User: The target is ribosomal protein uL23 from Onion yellows phytoplasma, part of the large ribosomal subunit. The binder is a nanobody, numbered sequentially along its chain.

Target sequence: MNKYYDLVKAPIITELTNKLIERQNKYTFKVAKTANKVEIKKALESIFQVKVLSVNTRNVLPQFKRKGKFEGYTSGYKKAICKVAPGQKIEILANE

Starting nanobody: EVQLVESGGGLVQAGGSLRLSCVASGITLSEVATAWYRQPPGNERDWVATIWAGMIALADSVKGRFTVSRDNAKNTLYLQMNSLEPEDTATYYCWDNNNKIWGQGTLVTVSS

Predicted complex (target, then binder):
């Protein structure tokens, strides 16, 4: 099966990432730890039929968390910040 | 076996609205990329919208008039079409990009 759909997991939506969308047309995603920039670019262009101008990735390390009596580490993940061509947009589902 | 079944097509006057449904079986829509395409009479299929990983992209020709939503409990993808124009007349198809499966299509006819 086409591995592109395993590469991008979810949008990352925060106040800061929304500002990146509004100001720079940059979208932030949680992606597979094994994904590289070329794969991410190809996947987004193929699936959303947009032009991706650049992709920057960063590994987010596991972090220790305690909530009440429960302790553990978050899973690490890779973050991708993707610039989309001016005039093109990717909408985020409100009720996902 | 993966199946996609479109419904909701019909005849509508220009300026009207219509909501299409695509019910999936054999897959979970939230886990795959799906899309709406349309094929005007005598023409090739044109991309309309894509939904994947909580994200939507719309073709420029339908922005502001069409919206996409998904009901995960019903495993159903929707296309809400407003302000319909005769140029929107086409057979509308749901597409599963992961499995390369088309639905049967639902005809939308917009009269002037």
């Amino acid at each position: 099966m086409n591995k592109y759909y395993d590469l991008v997991k979810a949008p990352i939506i925060t106040e800061l990432t929304n500002k990146l969308i509004e100001r720079q047309n940059k979208y932030t995603f949680k992606v597979a730890k094994t994904a590289n920039k070329v794969e991410i670019k190809k996947a987004l262009e193929s699936i959303f039929q947009v032009k991706v101008l650049s992709v920057n990735t960063r590994n987010v390390l596991p972090q220790f968390k305690r909530k009440g009596k429960f302790e553990g580490y978050t899973s690490g993940y890779k973050k991708a910040i993707c610039k989309v061509a001016p005039g093109q947009k990717i909408e985020i589902l409100a009720n996902e | 076996e993966v199946q996609l079944v479109e419904s909701g097509g019909g005849l509508v006057q220009a300026g009207g609205s219509l909501r299409l449904s695509c019910v999936a079986s054999g897959i979970t829509l939230s886990e795959v990329a799906t899309a709406w395409y349309r094929q005007p009479p005598g023409n090739e299929r044109d991309w309309v919208a894509t939904i994947w990983a909580g994200m939507i992209a719309l073709a420029d020709s339908v922005k502001g008039r069409f919206t996409v939503s998904r009901d995960n409990a019903k495993n159903t993808l929707y296309l809400q079409m407003n302000s319909l124009e005769p140029e929107d007349t086409a057979t509308y198809y749901c597409w599963d990009n992961n499995n390369k499966i088309w639905g049967q299509g639902t005809l939308v006819t917009v009269s002037s």

Where does it sit?

Expert: Its CDR2 covers a hydrophobic patch around the target's Ile47 and Phe48 and makes backbone hydrogen bonds with target Glu91 and Leu93. CDR3 lies against the target's helical Tyr5. All structures and outcomes here are computed, with no affinity measured. Each candidate is compared with the incumbent, the best design so far.

User: In CDR2, Ala53 grazes the target's Lys9, Ala10 and Pro11, and Ala57 rests on its Phe48. What does A53E+A57F do?

Expert: Predicted binding is greatly reduced, and no reliable pose emerges. Crowding beside Phe48 is plausible, but the new charge could also be responsible.

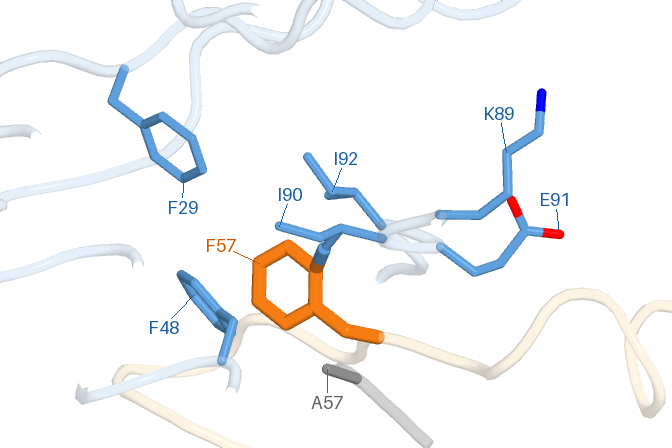
A57F near target Phe48 and Lys89 to Ile92, with the old side chain gray, the new one orange and target residues blue. Only one of the repeated predictions is pictured each time, with dashes for its possible hydrogen bonds; some don't hold up in repeat predictions, and the text doesn't count them.

User: And A57L alone, changing only the alanine against target Phe48?

Expert: It ranks lower, with no dependable placement. Leucine would normally suit an aromatic neighbor, so its branched bulk probably fits poorly here.

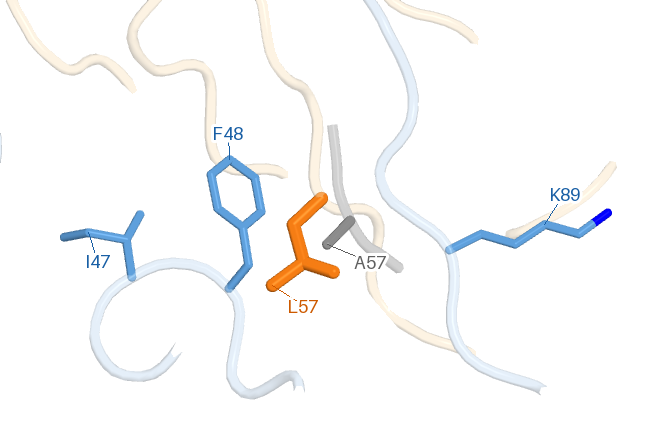
A57L with target Ile47, Phe48 and Lys89.

User: Binder Met55 nestles among target Pro11, Phe29, Phe48, Ile90 and Ile92, while Ala53 skims Pro11. How does A53I+M55G fare?

Expert: It is predicted to diminish binding, and the pose is uncertain. Glycine would leave that hydrophobic pocket empty, though isoleucine at 53 may contribute too.

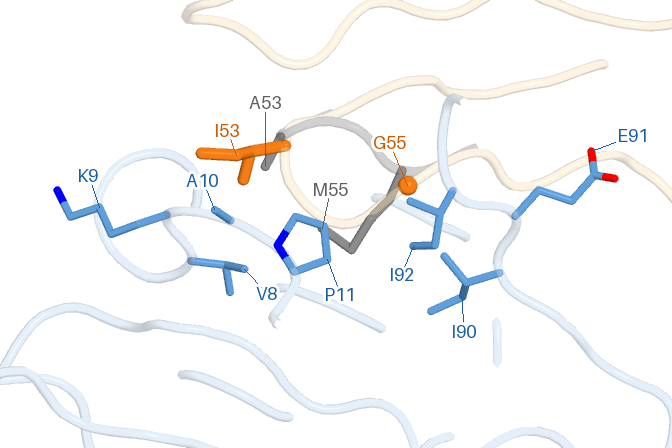
M55G and A53I laid onto the earlier design's pose, near target Val8 to Pro11 and Ile90 to Ile92.

User: What about I56V+N99D? Binder Ile56 bonds backbone to backbone with target Glu91 and leans on Leu93; Asn99 in CDR3 brushes target Met1.

Expert: Predicted binding is essentially unchanged, so the starting design stays. Valine preserves both interactions, and Asp99 finds no lasting partner. Isoleucine's extra carbon seems dispensable.

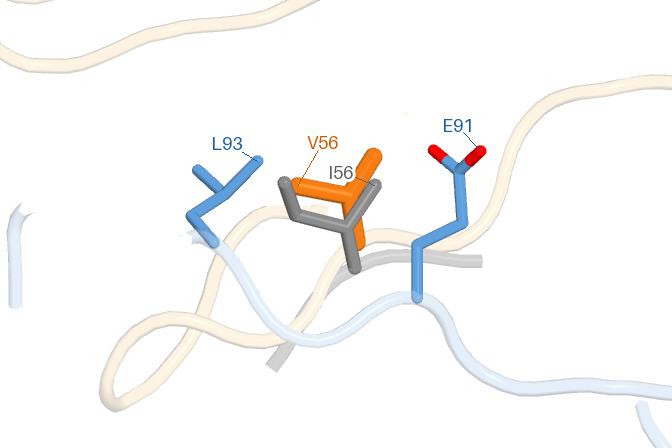
I56V with target Glu91 and Leu93.

User: Take that same Ile56, on target Glu91 and Leu93, plus CDR3's Asn97, which touches and hydrogen-bonds to target Tyr5. What comes of I56Y+N97F?

Expert: Predicted binding is improved, making this the incumbent. Tyr56 keeps the backbone bond and spreads across target Glu91, Ile92 and Leu93. Phe97 trades the Tyr5 interactions for contact with target Ile47. Added nonpolar burial probably helps, but this pair cannot show which ring matters.

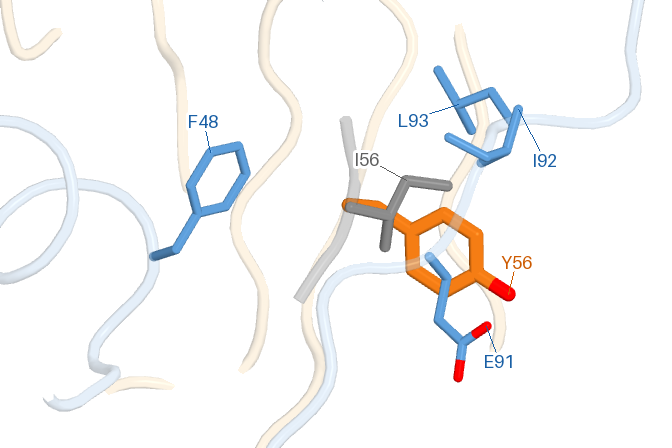
I56Y with target Phe48, Glu91, Ile92 and Leu93.

User: How about M55L+Y56K+F97L? Binder Met55 fills the pocket by target Phe29, Tyr56 covers target Glu91 to Leu93, and Phe97 meets target Ile47.

Expert: The candidate ranks lower. Leu55 and Leu97 retain their predecessors' partners, and Lys56 gains a salt bridge to target Glu91 while losing Ile92. Binder Ala33 and Trp52 leave target Ile47, and Trp52 picks up Ala10 and Pro11. That shift may be the cost, though no single replacement can be blamed.

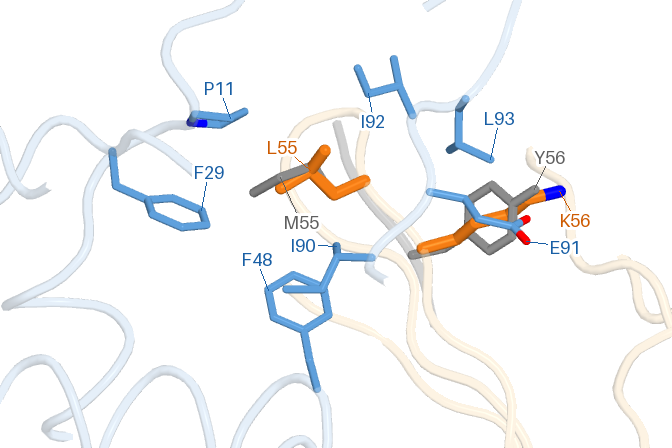
M55L and Y56K among target Pro11, Phe29, Phe48 and Ile90 to Leu93.

User: Binder Trp52 contacts target Val8, Ile47 and Phe48, Gly54 bonds through its backbone to target Leu93, and Lys100 in CDR3 hardly reaches target Asn2. What happens with W52L+G54L+K100M?

Expert: This is predicted to stabilize the complex, and all three replacements carry forward. Leu52 keeps only Phe48, while Leu54 preserves the backbone bond and adds target Ile13. Met100 meets target Lys3, and binder Ala53 settles onto Pro11. The loop may sit more snugly, but the contributions cannot be separated.

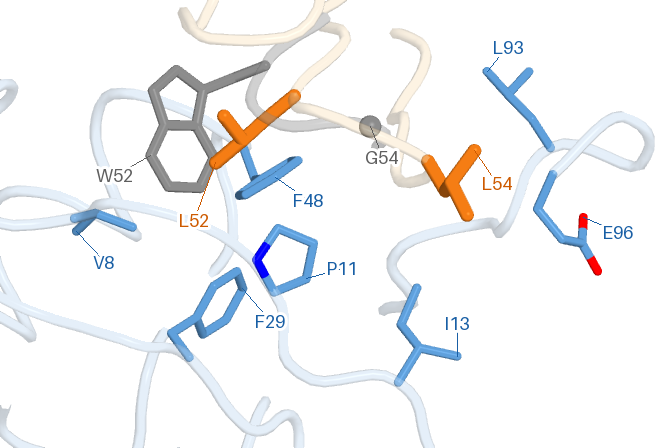
W52L and G54L near target Val8, Pro11, Ile13, Phe48 and Leu93.

User: Binder Ala57 still lies against target Phe48. What does A57W give?

Expert: A much lower rank, with no trustworthy pose. As with leucine, the likely explanation is too little room for a bulky hydrophobic group.

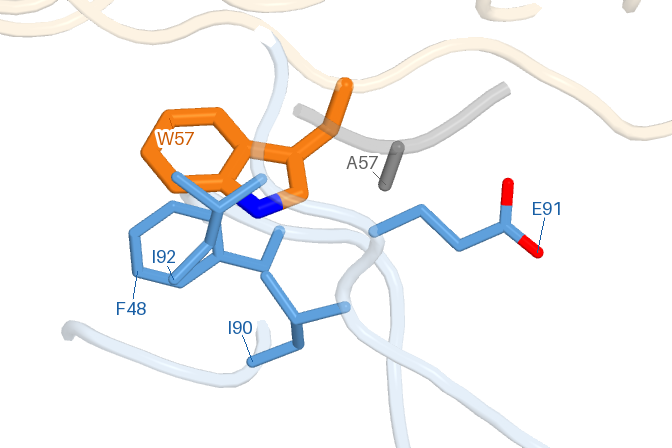
A57W with target Phe48 and Ile90 to Ile92.

User: And A57N, at that same contact with target Phe48?

Expert: Asparagine is predicted to boost binding and joins the incumbent. It hydrogen-bonds to the backbone of Phe48. Since leucine is similar in size, the advantage probably comes from a flat, polar amide that can satisfy an exposed backbone group.

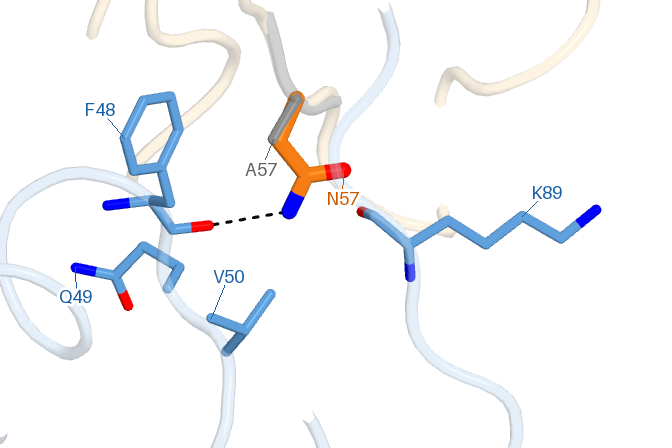
A57N with target Phe48, Gln49, Val50 and Lys89.

User: What if N57G replaces that asparagine, now bonded to the target's Phe48 backbone?

Expert: Predicted binding is reduced. Glycine scarcely reaches Phe48, although framework Trp47 of the binder gains contact with it. Losing the hydrogen bond is the likely cause, perhaps along with a looser loop.

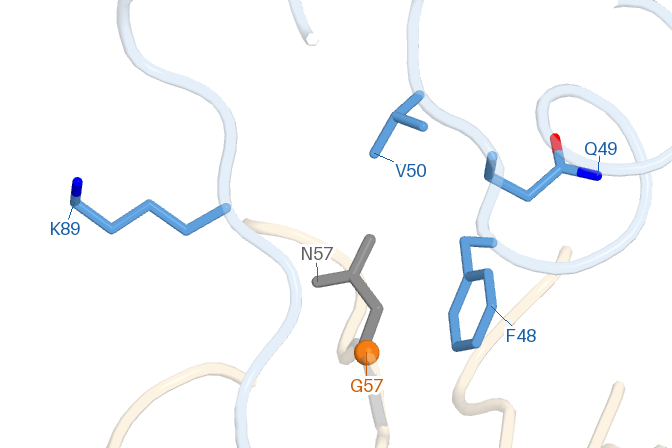
N57G with target Phe48, Gln49, Val50 and Lys89.

User: Binder Leu54 touches target Ile13, Tyr56 spans target Glu91 to Leu93, and Phe97 now lies on target Tyr5, Ser46 and Ile47. How does L54F+Y56A+F97H compare?

Expert: It is predicted to destabilize the complex substantially. Both CDR2 backbone bonds survive, and Phe54 adds target Pro11. Ala56 packs only against Leu93, and His97 loses Ser46. A polar ring may suit the Tyr5 and Ile47 surface poorly, but either other replacement could matter.

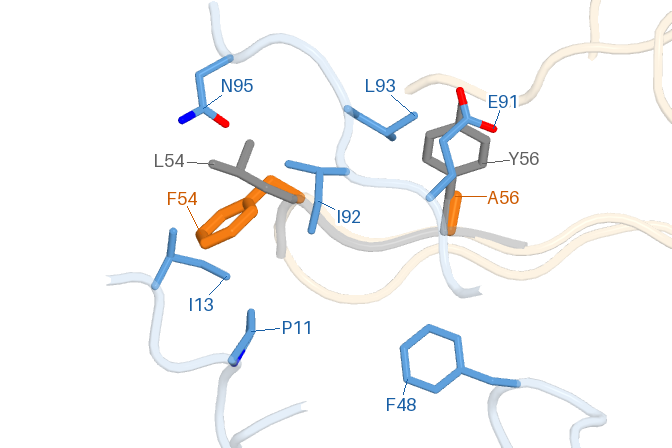
L54F and Y56A near target Pro11, Ile13 and Glu91 to Leu93.

User: What about Y56H+F97V, changing the rings on the target's Glu91 to Leu93 stretch and its Tyr5, Ser46 and Ile47 patch?

Expert: Predicted binding falls sharply. His56 adds a hydrogen bond to target Glu91's backbone but loses Ile92, and Val97 reaches only Tyr5. Binder Ala33 also loses target Ile47, and binder Thr50 stops packing against Phe48. Valine may be too short to support this side of the interface, although its effect is not isolated.

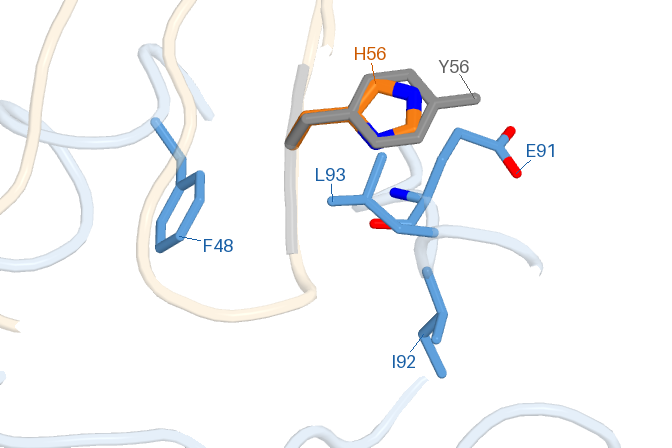
Y56H with target Phe48 and Glu91 to Leu93.

User: And Y56V alone, replacing the tyrosine over target Glu91, Ile92 and Leu93?

Expert: It ranks about level, so tyrosine stays. Valine keeps the backbone bond and Leu93 contact, while binder Met100 picks up target Tyr5. The ring's wider coverage appears to add little, which points indirectly to position 97 in the earlier gain and the paired losses.

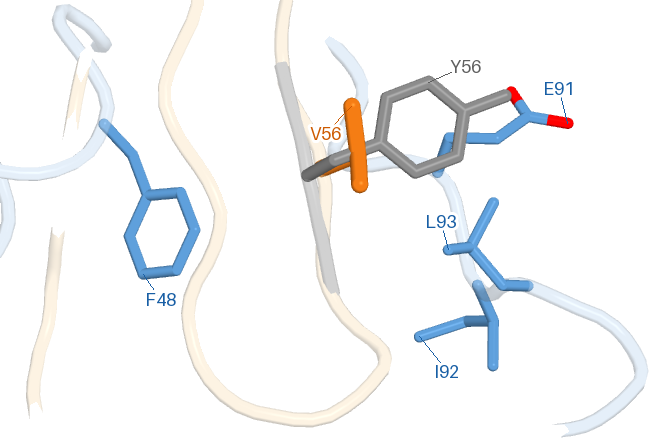
Y56V with target Phe48 and Glu91 to Leu93.

User: Binder Ala53 sits on target Pro11, and Asn98 in CDR3 hydrogen-bonds to target Asp6. What does A53G+N98H do?

Expert: The pair ranks higher and becomes the incumbent. His98 keeps the hydrogen bond and also packs against Asp6, while Gly53 only grazes target Pro11 and Leu93. Binder Met55 exchanges target Ile92 for Ile13. Either a better fit at Asp6 or a more pliable CDR2 could explain it.

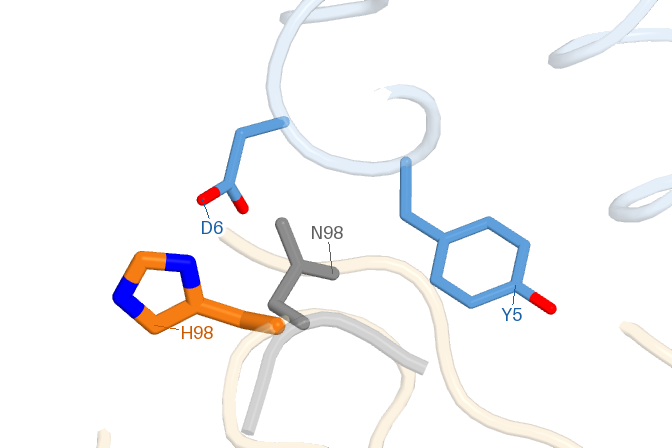
N98H with target Tyr5 and Asp6.

User: How does Y56E+N57S fare? Binder Tyr56 lies along target Glu91 to Leu93, and Asn57 bonds to the target's Phe48 backbone.

Expert: It is predicted to diminish binding markedly. Ser57 still makes that hydrogen bond and packs against Phe48, while Glu56 retains the backbone bond but loses Ile92. Such small contact changes hardly explain the drop. Repulsion between Glu56 and target Glu91 is plausible, though serine is not cleared.

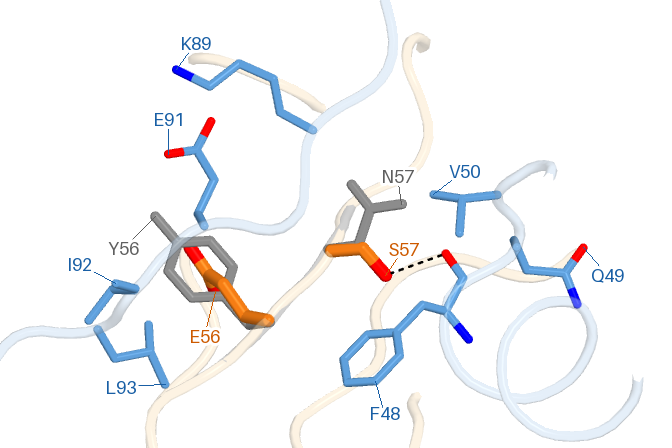
Y56E and N57S near target Phe48 to Val50, Lys89 and Glu91 to Leu93.

User: Binder Leu52 touches target Pro11 and Phe48, Tyr56 covers target Glu91 to Leu93, and Met100 rests on target Asn2 and Tyr5. What of L52I+Y56L+M100K?

Expert: Predicted binding is reduced. Ile52 keeps the same partners, Leu56 loses Ile92, and Lys100 swaps methionine's packing for a salt bridge with target Asp6. Binder Ile51 leaves target Leu93, while Leu54 gains it. An exposed salt bridge may not repay the lost packing, but the cause remains unresolved.

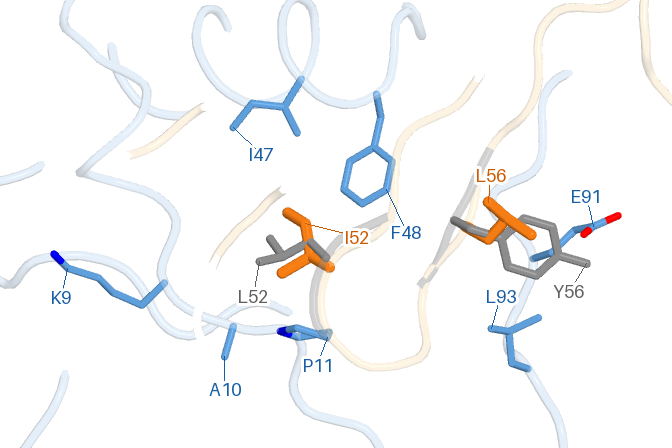
L52I and Y56L near target Lys9 to Pro11, Ile47, Phe48, Glu91 and Leu93.

User: And L52W+Y56T+F97W? Binder Leu52 meets target Pro11 and Phe48, Tyr56 follows target Glu91 to Leu93, and Phe97 contacts target Tyr5 and Ile47.

Expert: It ranks far lower, and the complex cannot be placed with confidence. Tryptophan at 52 was accommodated in earlier designs, so any crowding may come from Trp97 or from combining it with the remodelled CDR2. Threonine's role is unknown.

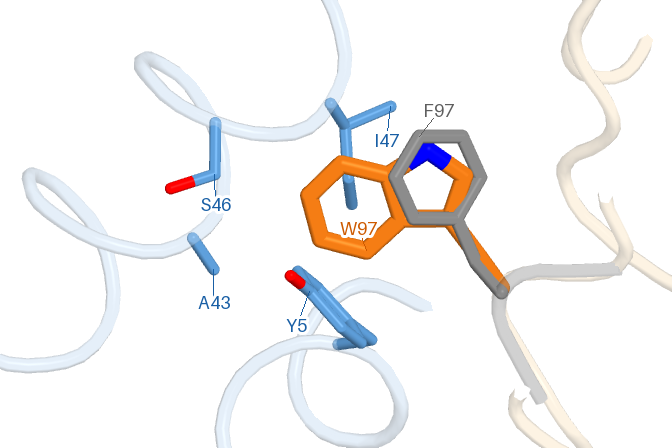
F97W laid onto the earlier design's pose, with target Tyr5, Ala43, Ser46 and Ile47.

User: Which design comes out best overall?

Expert: The one carrying W52L+A53G+G54L+I56Y+A57N+N97F+N98H+K100M. It ranks far above the start and has a confidently predicted interface.

Final nanobody: EVQLVESGGGLVQAGGSLRLSCVASGITLSEVATAWYRQPPGNERDWVATILGLMYNLADSVKGRFTVSRDNAKNTLYLQMNSLEPEDTATYYCWDFHNMIWGQGTLVTVSS

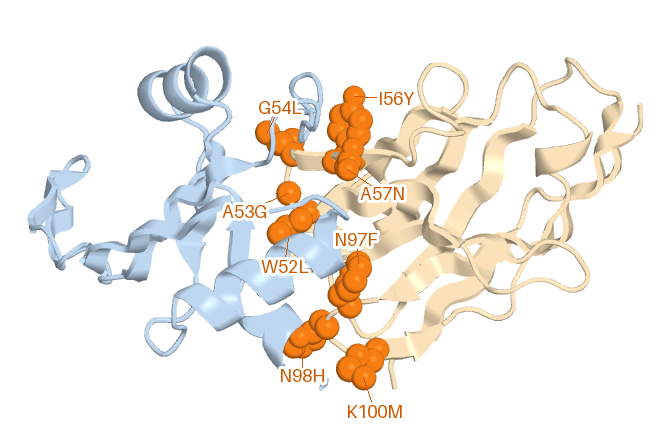
The whole final complex, with the target pale blue, the binder pale orange and side chains that differ from the start as orange spheres.

User: What does this target want from a binder?

Expert: The predictions favor a CDR2 that combines hydrophobic packing with backbone hydrogen bonds. Binder Met55 fills the pocket around target Pro11, Phe29, Phe48 and Ile90. Leucines at 52 and 54 flank it on target Phe48 and Ile13, with glycine between them, though these were only tested in combinations. Binder positions 54 and 56 pair with the backbone of target Leu93 and Glu91, and binder Thr50 bonds to that of Ile47. Position 56 accepts tyrosine or valine about equally. The clearest single preference is asparagine at 57, bonded to the target's Phe48 backbone.

In CDR3, the predictions favor phenylalanine at 97 against target Tyr5 and Ile47, histidine at 98 on Asp6, and methionine at 100 beside Asn2 and Tyr5, again on evidence from combined replacements.

They argue against bulky hydrophobic residues or glycine at 57 and, less certainly, against emptying the pocket at 55, placing a charge at 56 or replacing Phe97. A new salt bridge is not enough by itself, as both candidates that gain one rank lower.